Substitutions in an antibody Fv directed at a Deinococcus LeuA allosteric domain protein

The target is a 2-isopropylmalate synthase LeuA allosteric (dimerisation) domain-containing protein from an unclassified Deinococcus, possibly a single domain of it: MRDPWSDDVRQRLEVLVRFGCEVRYSTDPDRDTTTPYSVEIYYGGERIAFEQEGDINTAAAFAYINAVARLRDLGLLISAE

The starting Fv consists of heavy-chain (HC) and light-chain (LC) variable domains: VH: QVQLQQSGAEVKKPGESLKISCKGSGYTFTDYDIGWVRQMPGKGLEWMGIIDTDDSAIRYSPSFQGQVTISADKSISTAYMQWSSLKASDTAMYYCARISESYWLSSRGKTYENFHIWGQGTMVTVSS VL: DIQMTQSPSTLSASVGDRVTITCRASQSINSYLAWYQQKPGKAPKLLIYQASTLQSGVPSRFSGSESGTEFTLTISSLQPDDFATYYCQQYYSDRFTFGQGTKLEIK

Here is the predicted structure of the unmutated complex.
């Protein structure tokens, strides 16, 4: 399986992973006719972001933004952005 | 168009063998797992097992382990289910379905999702 | 295995009614729940996944929700095409299980 990430997205996902998040994703183009690609971010077993888009890198970028915001709302300091 | 085309209806006697097929088209067959679902007349859906179509690794539902054989031939994009000796209780509709897949980034572990694409079903009738 | 308990087993309703079908999981399944519609002689059709996300092409009168381990399929205004059997299915584990089904009949 090829790595689907752009350089910018890969770096952001690595930030989340180093912080202790788990990332789950799907690249199945037939799942949905308009937004088939998804990214989910988990922290402590809780899903803190879920995004679906027509482009996997767009889904990951939105998931990153929302996960960082959620972690900060929980009082968790995440530093690499 | 993504399709799963199943083999035609079968009428069999107890003790006979049977192999039914599920051919995938309109997509890369080895990119997705195929699951099998049984539906007995007037009853609900029962998951039977899943095959990884690339390496032929199989996971059976415990209720069906040892009762059927699931296989695939990736050279012709086809999955199979096979009985060595049919019983009247095997009378049912059998569906194949393509399974959506997700991955964990760090472990690269595959996880399964729902059944979003289904074959039309193969009716198997086993009677004396 | 994760048990999925559907209720009711049979539901009679009229065109235009709001109907609710429920499915309860025997443990937490983290929104990994799908709803299927099946008409006689046809394969099941995916309606909803991730508990509340509508599959493309499914009418907006269908919706899904969750509270803890209880999942609900709602049809806001029943149409003639909606008379069918409905199944929930968990995919939290790789040992999938389905609810026993809810047959929705015309009153």
């Amino acid at each position: 399986m090829r790595d689907p990430w752009s350089d910018d997205v890969r770096q952001r996902l690595e930030v989340l992973v180093r912080f202790g998040c788990e990332v789950r994703y799907s690249t199945d183009p037939d799942r949905d006719t308009t937004t088939p690609y998804s990214v989910e971010i988990y922290y402590g077993g809780e899903r803190i972001a879920f995004e679906q888009e027509g482009d996997i890198n767009t889904a990951a970028a939105f998931a990153y933004i929302n996960a960082v915001a959620r972690l900060r709302d929980l009082g968790l300091l995440i530093s690499a952005e | 168009q993504v399709q799963l085309q199943q083999s035609g209806a079968e009428v069999k006697k107890p003790g006979e063998s049977l192999k039914i097929s599920c051919k995938g088209s309109g997509y890369t067959f080895t990119d997705y797992d195929i699951g099998w679902v049984r539906q007995m007349p007037g009853k609900g859906l029962e998951w039977m097992g899943i095959i990884d179509t690339d390496d032929s690794a199989i996971r059976y539902s415990p209720s069906f382990q040892g009762q059927v054989t699931i296989s695939a031939d990736k050279s012709i994009s086809t999955a199979y289910m096979q009985w060595s000796s049919l019983k009247a209780s095997d009378t049912a509709m059998y569906y194949c379905a393509r399974i959506s897949e997700s991955y964990w980034l760090s472990s690269r572990g595959k996880t399964y999702e729902n059944f979003h694409i289904w074959g039309q079903g193969t009716m198997v009738t086993v009677s004396s | 295995d994760i048990q999925m308990t559907q209720s009711p087993s049979t539901l009679s309703a009229s065109v235009g009614d709001r109907v609710t079908i429920t499915c309860r999981a025997s443990q937490s399944i983290n929104s990994y729940l799908a709803w299927y519609q099946q008409k006689p002689g046809k394969a099941p059709k995916l309606l909803i996944y991730q508990a509340s996300t509508l599959q493309s092409g499914v009418p907006s009168r269908f919706s899904g929700s969750e509270s803890g381990t209880e999942f609900t399929l709602t049809i806001s205004s029943l149409q003639p095409d909606d008379f069918a059997t409905y199944y929930c299915q968990q995919y939290y584990s790789d040992r999938f299980t389905f609810g026993q089904g809810t047959k929705l009949e015309i009153k």

Numbering is sequential along each chain, and residues without an HC or LC label belong to the target. The site includes the strand from Glu22 to Ser26, the charged loop from Asp28 to Thr33, a hydrophobic patch around Trp5 and Leu13, and strand residues from Glu40 to Gln52. CDR-H3 pairs with the first of these strands, while the LC meets the charged loop and the other strand residues. All structures and binding effects reported here are computed, and none is measured in a laboratory.

1. HC Ser100Ala/Glu113Asp alters a serine that hydrogen-bonds to Asp28 and a glutamate that forms salt bridges with Arg24 and Arg31, close to the like-charged Glu40. Computed binding is essentially unchanged, and the pair is set aside. HC Asp113 keeps the bridges, while HC Ala100 loses its hydrogen bond. The HC Glu101 backbone now bonds to Asp28, perhaps compensating.

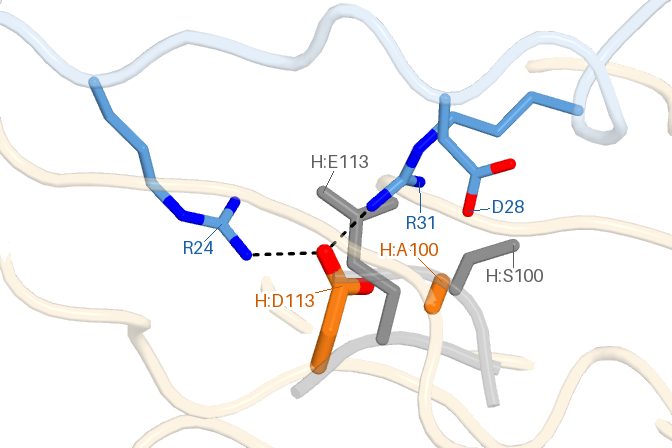
HC Ser100Ala/Glu113Asp with target Arg24, Asp28 and Arg31, showing old side chains in gray, new ones in orange and target residues in blue. These views use one predicted model apiece and draw its polar contacts as dashes; the text goes by what most predictions agree on, which may be fewer bonds.

2. In HC Leu105Ile/LC Tyr49Gln, the leucine packs against Trp5, Leu13, Val23 and Tyr25 and pairs with the Val23 backbone, and the framework tyrosine lies against Gln52 and hydrogen-bonds to it. The variant underperforms in silico. HC Ile105 retains the leucine's contacts, but LC Gln49 only grazes Arg31 and Gln52. Losing the ring is a plausible cause, although neither substitution is isolated.

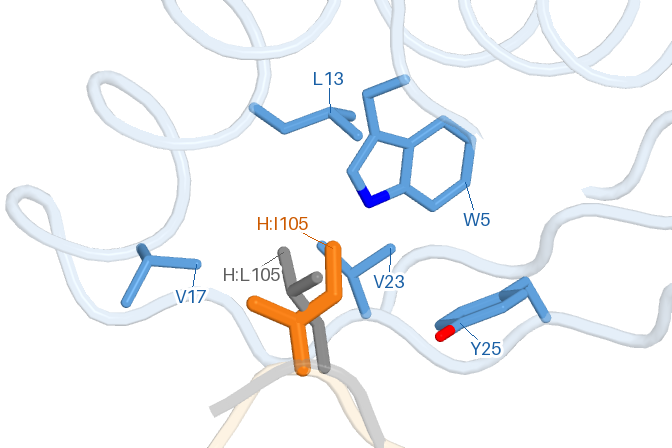
HC Leu105Ile with target Trp5, Leu13, Val17, Val23 and Tyr25.

3. HC Gly109Thr/LC Thr53Asn replaces a glycine without lasting target contact and a threonine that brushes Phe50 and Gln52. The pair is computed to be neutral and is not retained. HC Thr109 remains unengaged, and LC Asn53 hydrogen-bonds to Gln52, possibly just replacing a bond to water.

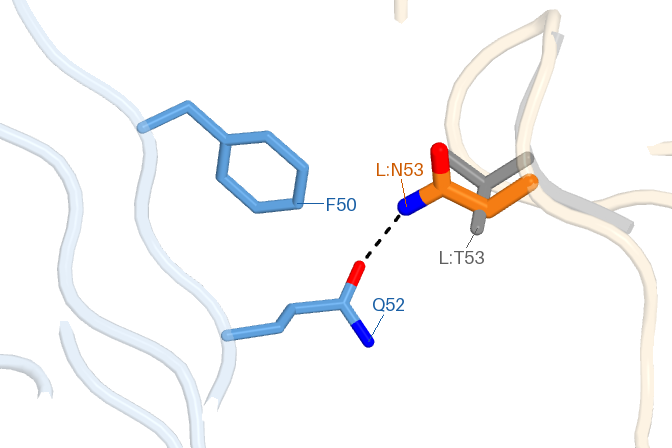
LC Thr53Asn with target Phe50 and Gln52.

4. HC Ser102Phe/Tyr103Asp changes a serine resting on Arg24 and a tyrosine that packs against Met1 and Tyr25 and pairs with the Tyr25 backbone. Computed binding goes down sharply. No reliable binding geometry emerges, so new contacts cannot be described. Added bulk, a charge replacing an aromatic ring, or both may disrupt strand pairing.

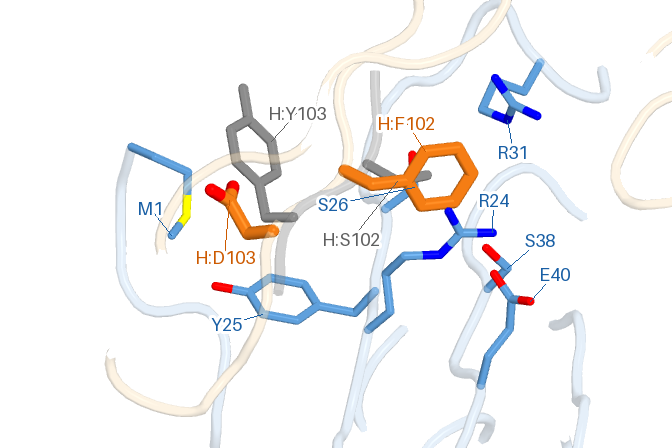
HC Ser102Phe/Tyr103Asp with target Met1, Arg24, Tyr25 and Ser26.

5. HC Thr111Ser removes a methyl group from a residue hydrogen-bonded to Arg24. The variant performs on a par with its parent in silico and is not adopted. Serine keeps the bond, suggesting that the methyl contributes little.

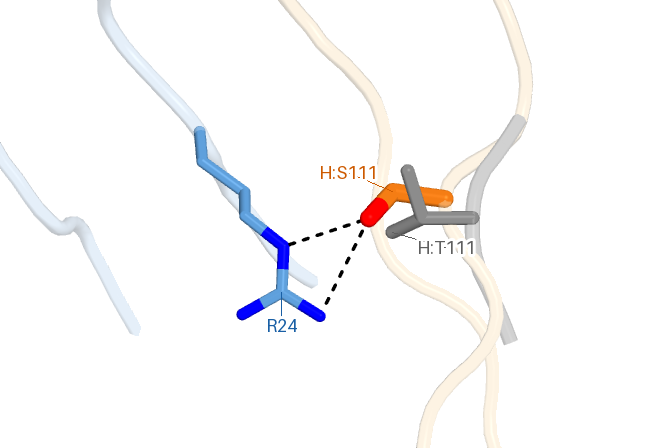
HC Thr111Ser with target Arg24.

6. LC Thr53Asn/Ser93Asn involves the threonine skirting Phe50 and Gln52 and a CDR-L3 serine with no persistent target contact. Computed binding holds level, and neither is kept. LC Asn53 bonds to Gln52 and packs against Phe50 without evident benefit, while LC Asn93 stays unengaged.

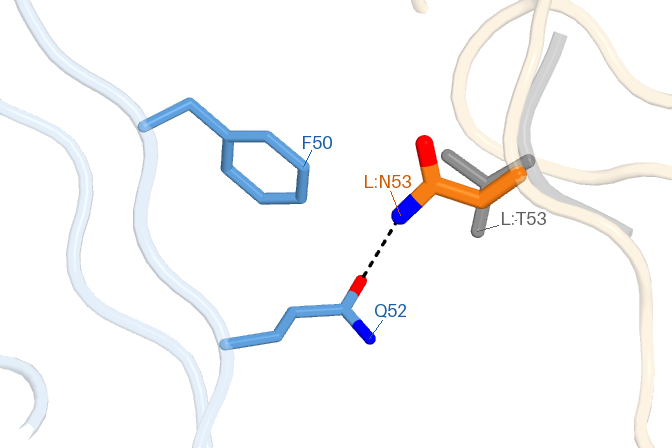
LC Thr53Asn with target Phe50 and Gln52.

7. HC Ser100Arg places a long, cationic side chain where serine hydrogen-bonds to Asp28. It is predicted to destabilize the complex. The arginine lies against Thr27 and Asp28 without forming a salt bridge, and the bonds from HC Glu101 to Ser26 and from HC His116 to Asp30 disappear. Since alanine is tolerated in trial 1, crowding is a likelier cause than the missing hydroxyl.

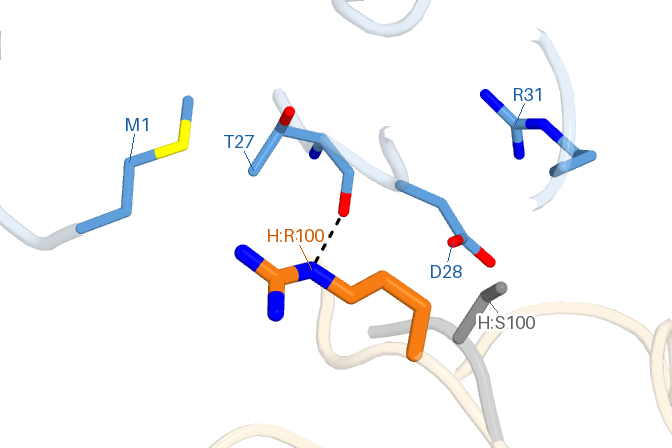
HC Ser100Arg with target Met1, Thr27, Asp28 and Arg31.

8. HC Ser102Thr/Ser106Thr adds a methyl to each of two serines, the first packed against Arg24 and the second just reaching Val17. The combination is computed to be unfavorable. HC Thr102 bonds to Arg24 and extends its packing to Tyr25 and Ser26, while HC Thr106 remains marginal. These contacts do not explain the decline, though branched side chains might strain the loop.

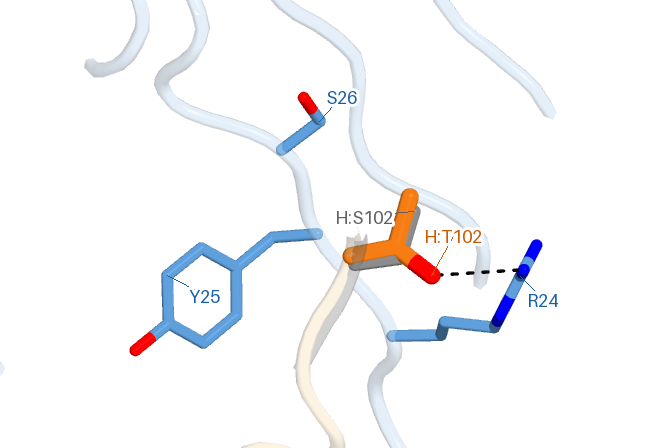
HC Ser102Thr with target Arg24, Tyr25 and Ser26.

9. HC Lys110Arg/Glu113Asp exchanges a lysine lacking stable target contact and the glutamate bridging Arg24 and Arg31. No clear change in binding is predicted, and the starting design stands. HC Arg110 finds no partner, and HC Asp113 bridges only Arg31. A new bond from the HC Tyr112 backbone to Arg24 may offset the loss.

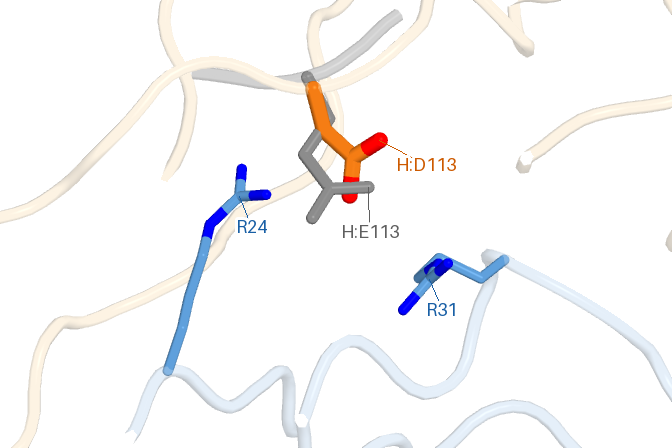
HC Glu113Asp with target Arg24 and Arg31.

10. HC Ser106Tyr enlarges the serine at the edge of Val17. Computed binding goes down. The ring does pack against Val17, while HC Ser100 loses its bond to Asp28. That bond is also lost without penalty in trial 9, so the cause is uncertain; the loop may accommodate the ring poorly.

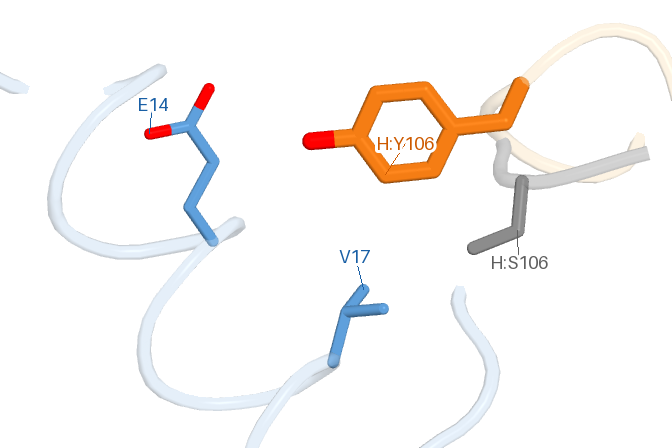
HC Ser106Tyr with target Glu14 and Val17.

11. LC Thr53Asn, on its own, replaces the threonine bordering Phe50 and Gln52. It is predicted to leave stability much as it is and is not carried forward. The hydrogen bond to Gln52 recurs, and evidently adds little.

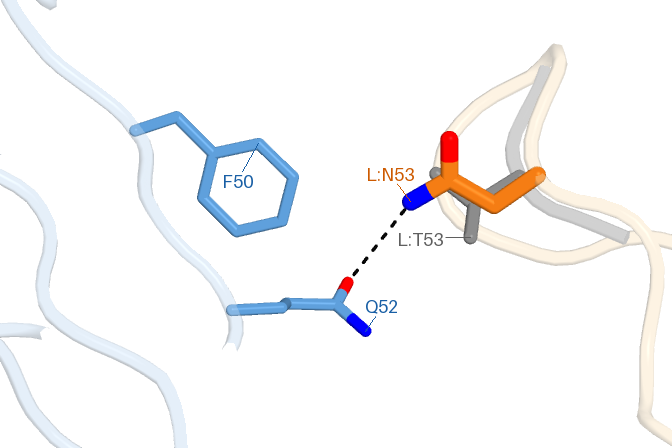
LC Thr53Asn with target Phe50 and Gln52.

12. HC Arg98Gln neutralizes an arginine that forms salt bridges with Asp28 and Asp30 and packs against the latter. The variant underperforms in silico. Glutamine holds no lasting contact, the Fv shifts, and HC Tyr32, HC Ser100 and HC Glu113 lose bonds to Asp28 or Arg31. The positive charge therefore appears to anchor this acidic loop.

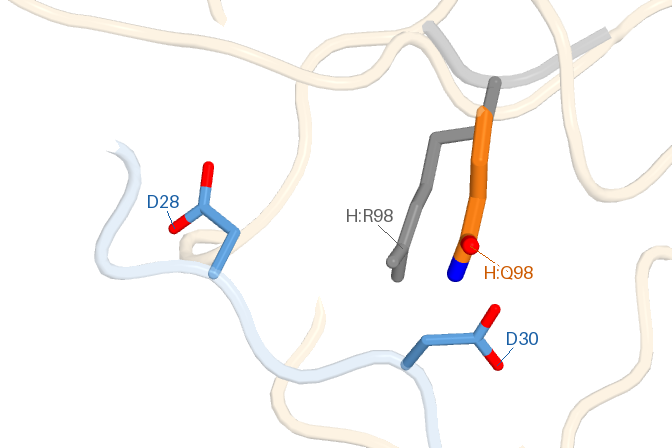
HC Arg98Gln with target Asp28 and Asp30.

13. HC Glu113Asp/LC Ser93Asn shortens the acid bridging Arg24 and Arg31 and replaces the unengaged CDR-L3 serine. The pair outperforms the starting design in silico and becomes the best design so far. HC Asp113 keeps the bridges and no longer lies close to Glu40, while LC Asn93 makes no steady contact. Reduced repulsion is conceivable, but each substitution has already appeared in a neutral pair, and neither can be credited alone.

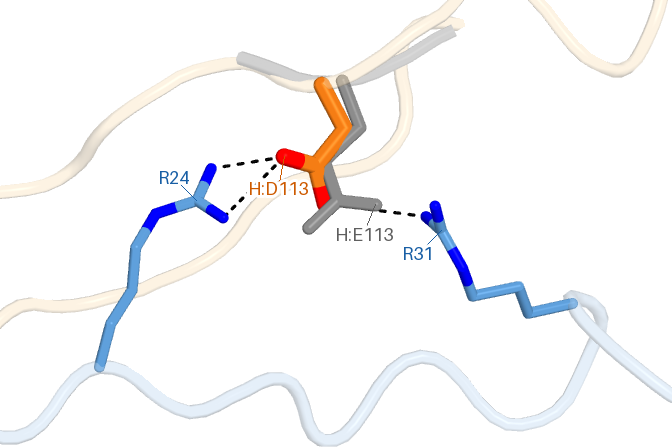
HC Glu113Asp with target Arg24 and Arg31.

14. HC Asp113Glu reverts the aspartate bridging Arg24 and Arg31, leaving LC Asn93 in place. Computed binding is comparable to that of the best design so far, so aspartate stays. Glutamate makes the same bridges and again approaches Glu40. This weakens the repulsion argument and leaves the preceding gain unexplained by contacts.

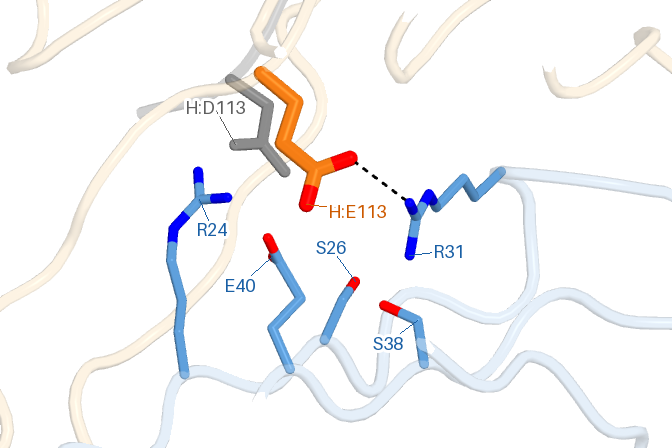
HC Asp113Glu with target Arg24, Arg31 and Glu40.

15. HC Ser106Asn/Arg108Val alters the serine grazing Val17 and an arginine with no sustained target contact. Relative to the best design so far, the pair is predicted to destabilize the complex and is discarded. HC Asn106 and HC Val108 only brush Val17 and Arg2, respectively, and neighboring HC residues gain contacts with Arg2 and Arg24. The contacts offer no explanation, although every variant replacing HC Ser106 has fared worse.

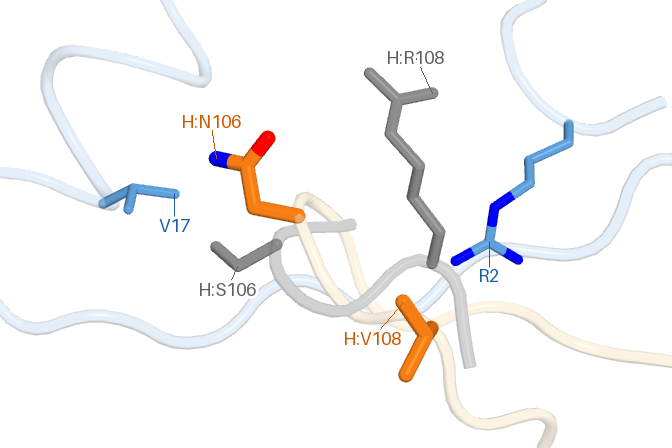
HC Ser106Asn/Arg108Val with target Arg2 and Val17.

16. LC Tyr32Trp enlarges a CDR-L1 ring that packs against Arg24 and hydrogen-bonds to Tyr42. Computed binding goes up over the best design so far, and the substitution is retained. Tryptophan preserves both interactions, and LC Gln50 gains a hydrogen bond to Glu40. The broader indole may cover the arginine better, and the added bond may also contribute.

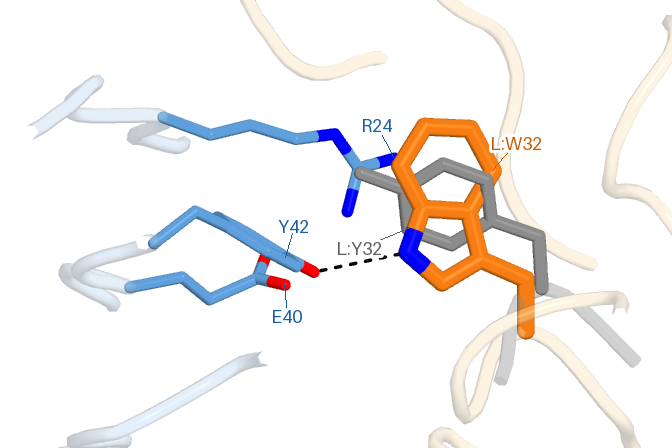
LC Tyr32Trp with target Arg24, Glu40 and Tyr42.

The best design overall carries HC Glu113Asp and LC Tyr32Trp/Ser93Asn, and it outperforms the start in silico with a confidently predicted interface: VH: QVQLQQSGAEVKKPGESLKISCKGSGYTFTDYDIGWVRQMPGKGLEWMGIIDTDDSAIRYSPSFQGQVTISADKSISTAYMQWSSLKASDTAMYYCARISESYWLSSRGKTYDNFHIWGQGTMVTVSS VL: DIQMTQSPSTLSASVGDRVTITCRASQSINSWLAWYQQKPGKAPKLLIYQASTLQSGVPSRFSGSESGTEFTLTISSLQPDDFATYYCQQYYNDRFTFGQGTKLEIK

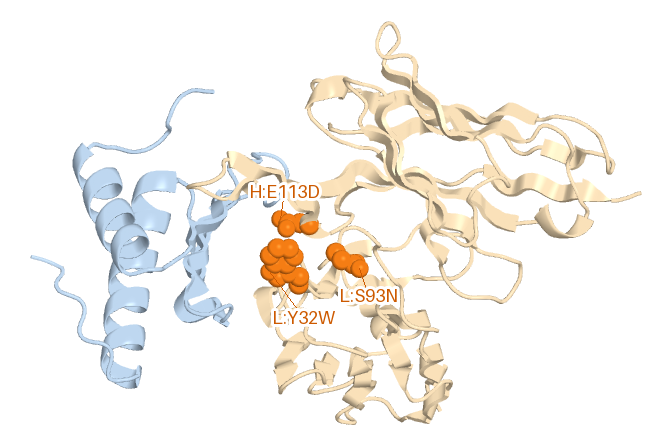
The final complex, with the target in pale blue, the Fv in pale orange and the side chains that differ from the start as orange spheres.

The predictions favor a binder that pairs its backbone with the target's Val23 to Ser26 strand and covers the adjoining surface with hydrophobic side chains, here HC Tyr103, Trp104 and Leu105, whose individual contributions are not isolated. Around Arg24 they favor tryptophan at LC 32, with a hydroxyl at HC 111 and either acid at HC 113. The Asp28 and Asp30 loop appears to need the positive charge of HC Arg98, and Gln52 is probably well served by LC Tyr49. Small residues are preferred at HC 100 and 106 and, less certainly, at HC 102, while acid at HC 103 is suspect. Enlarging these small residues merely to add contacts is best avoided, and a further hydrogen bond to Gln52 brings no computed gain.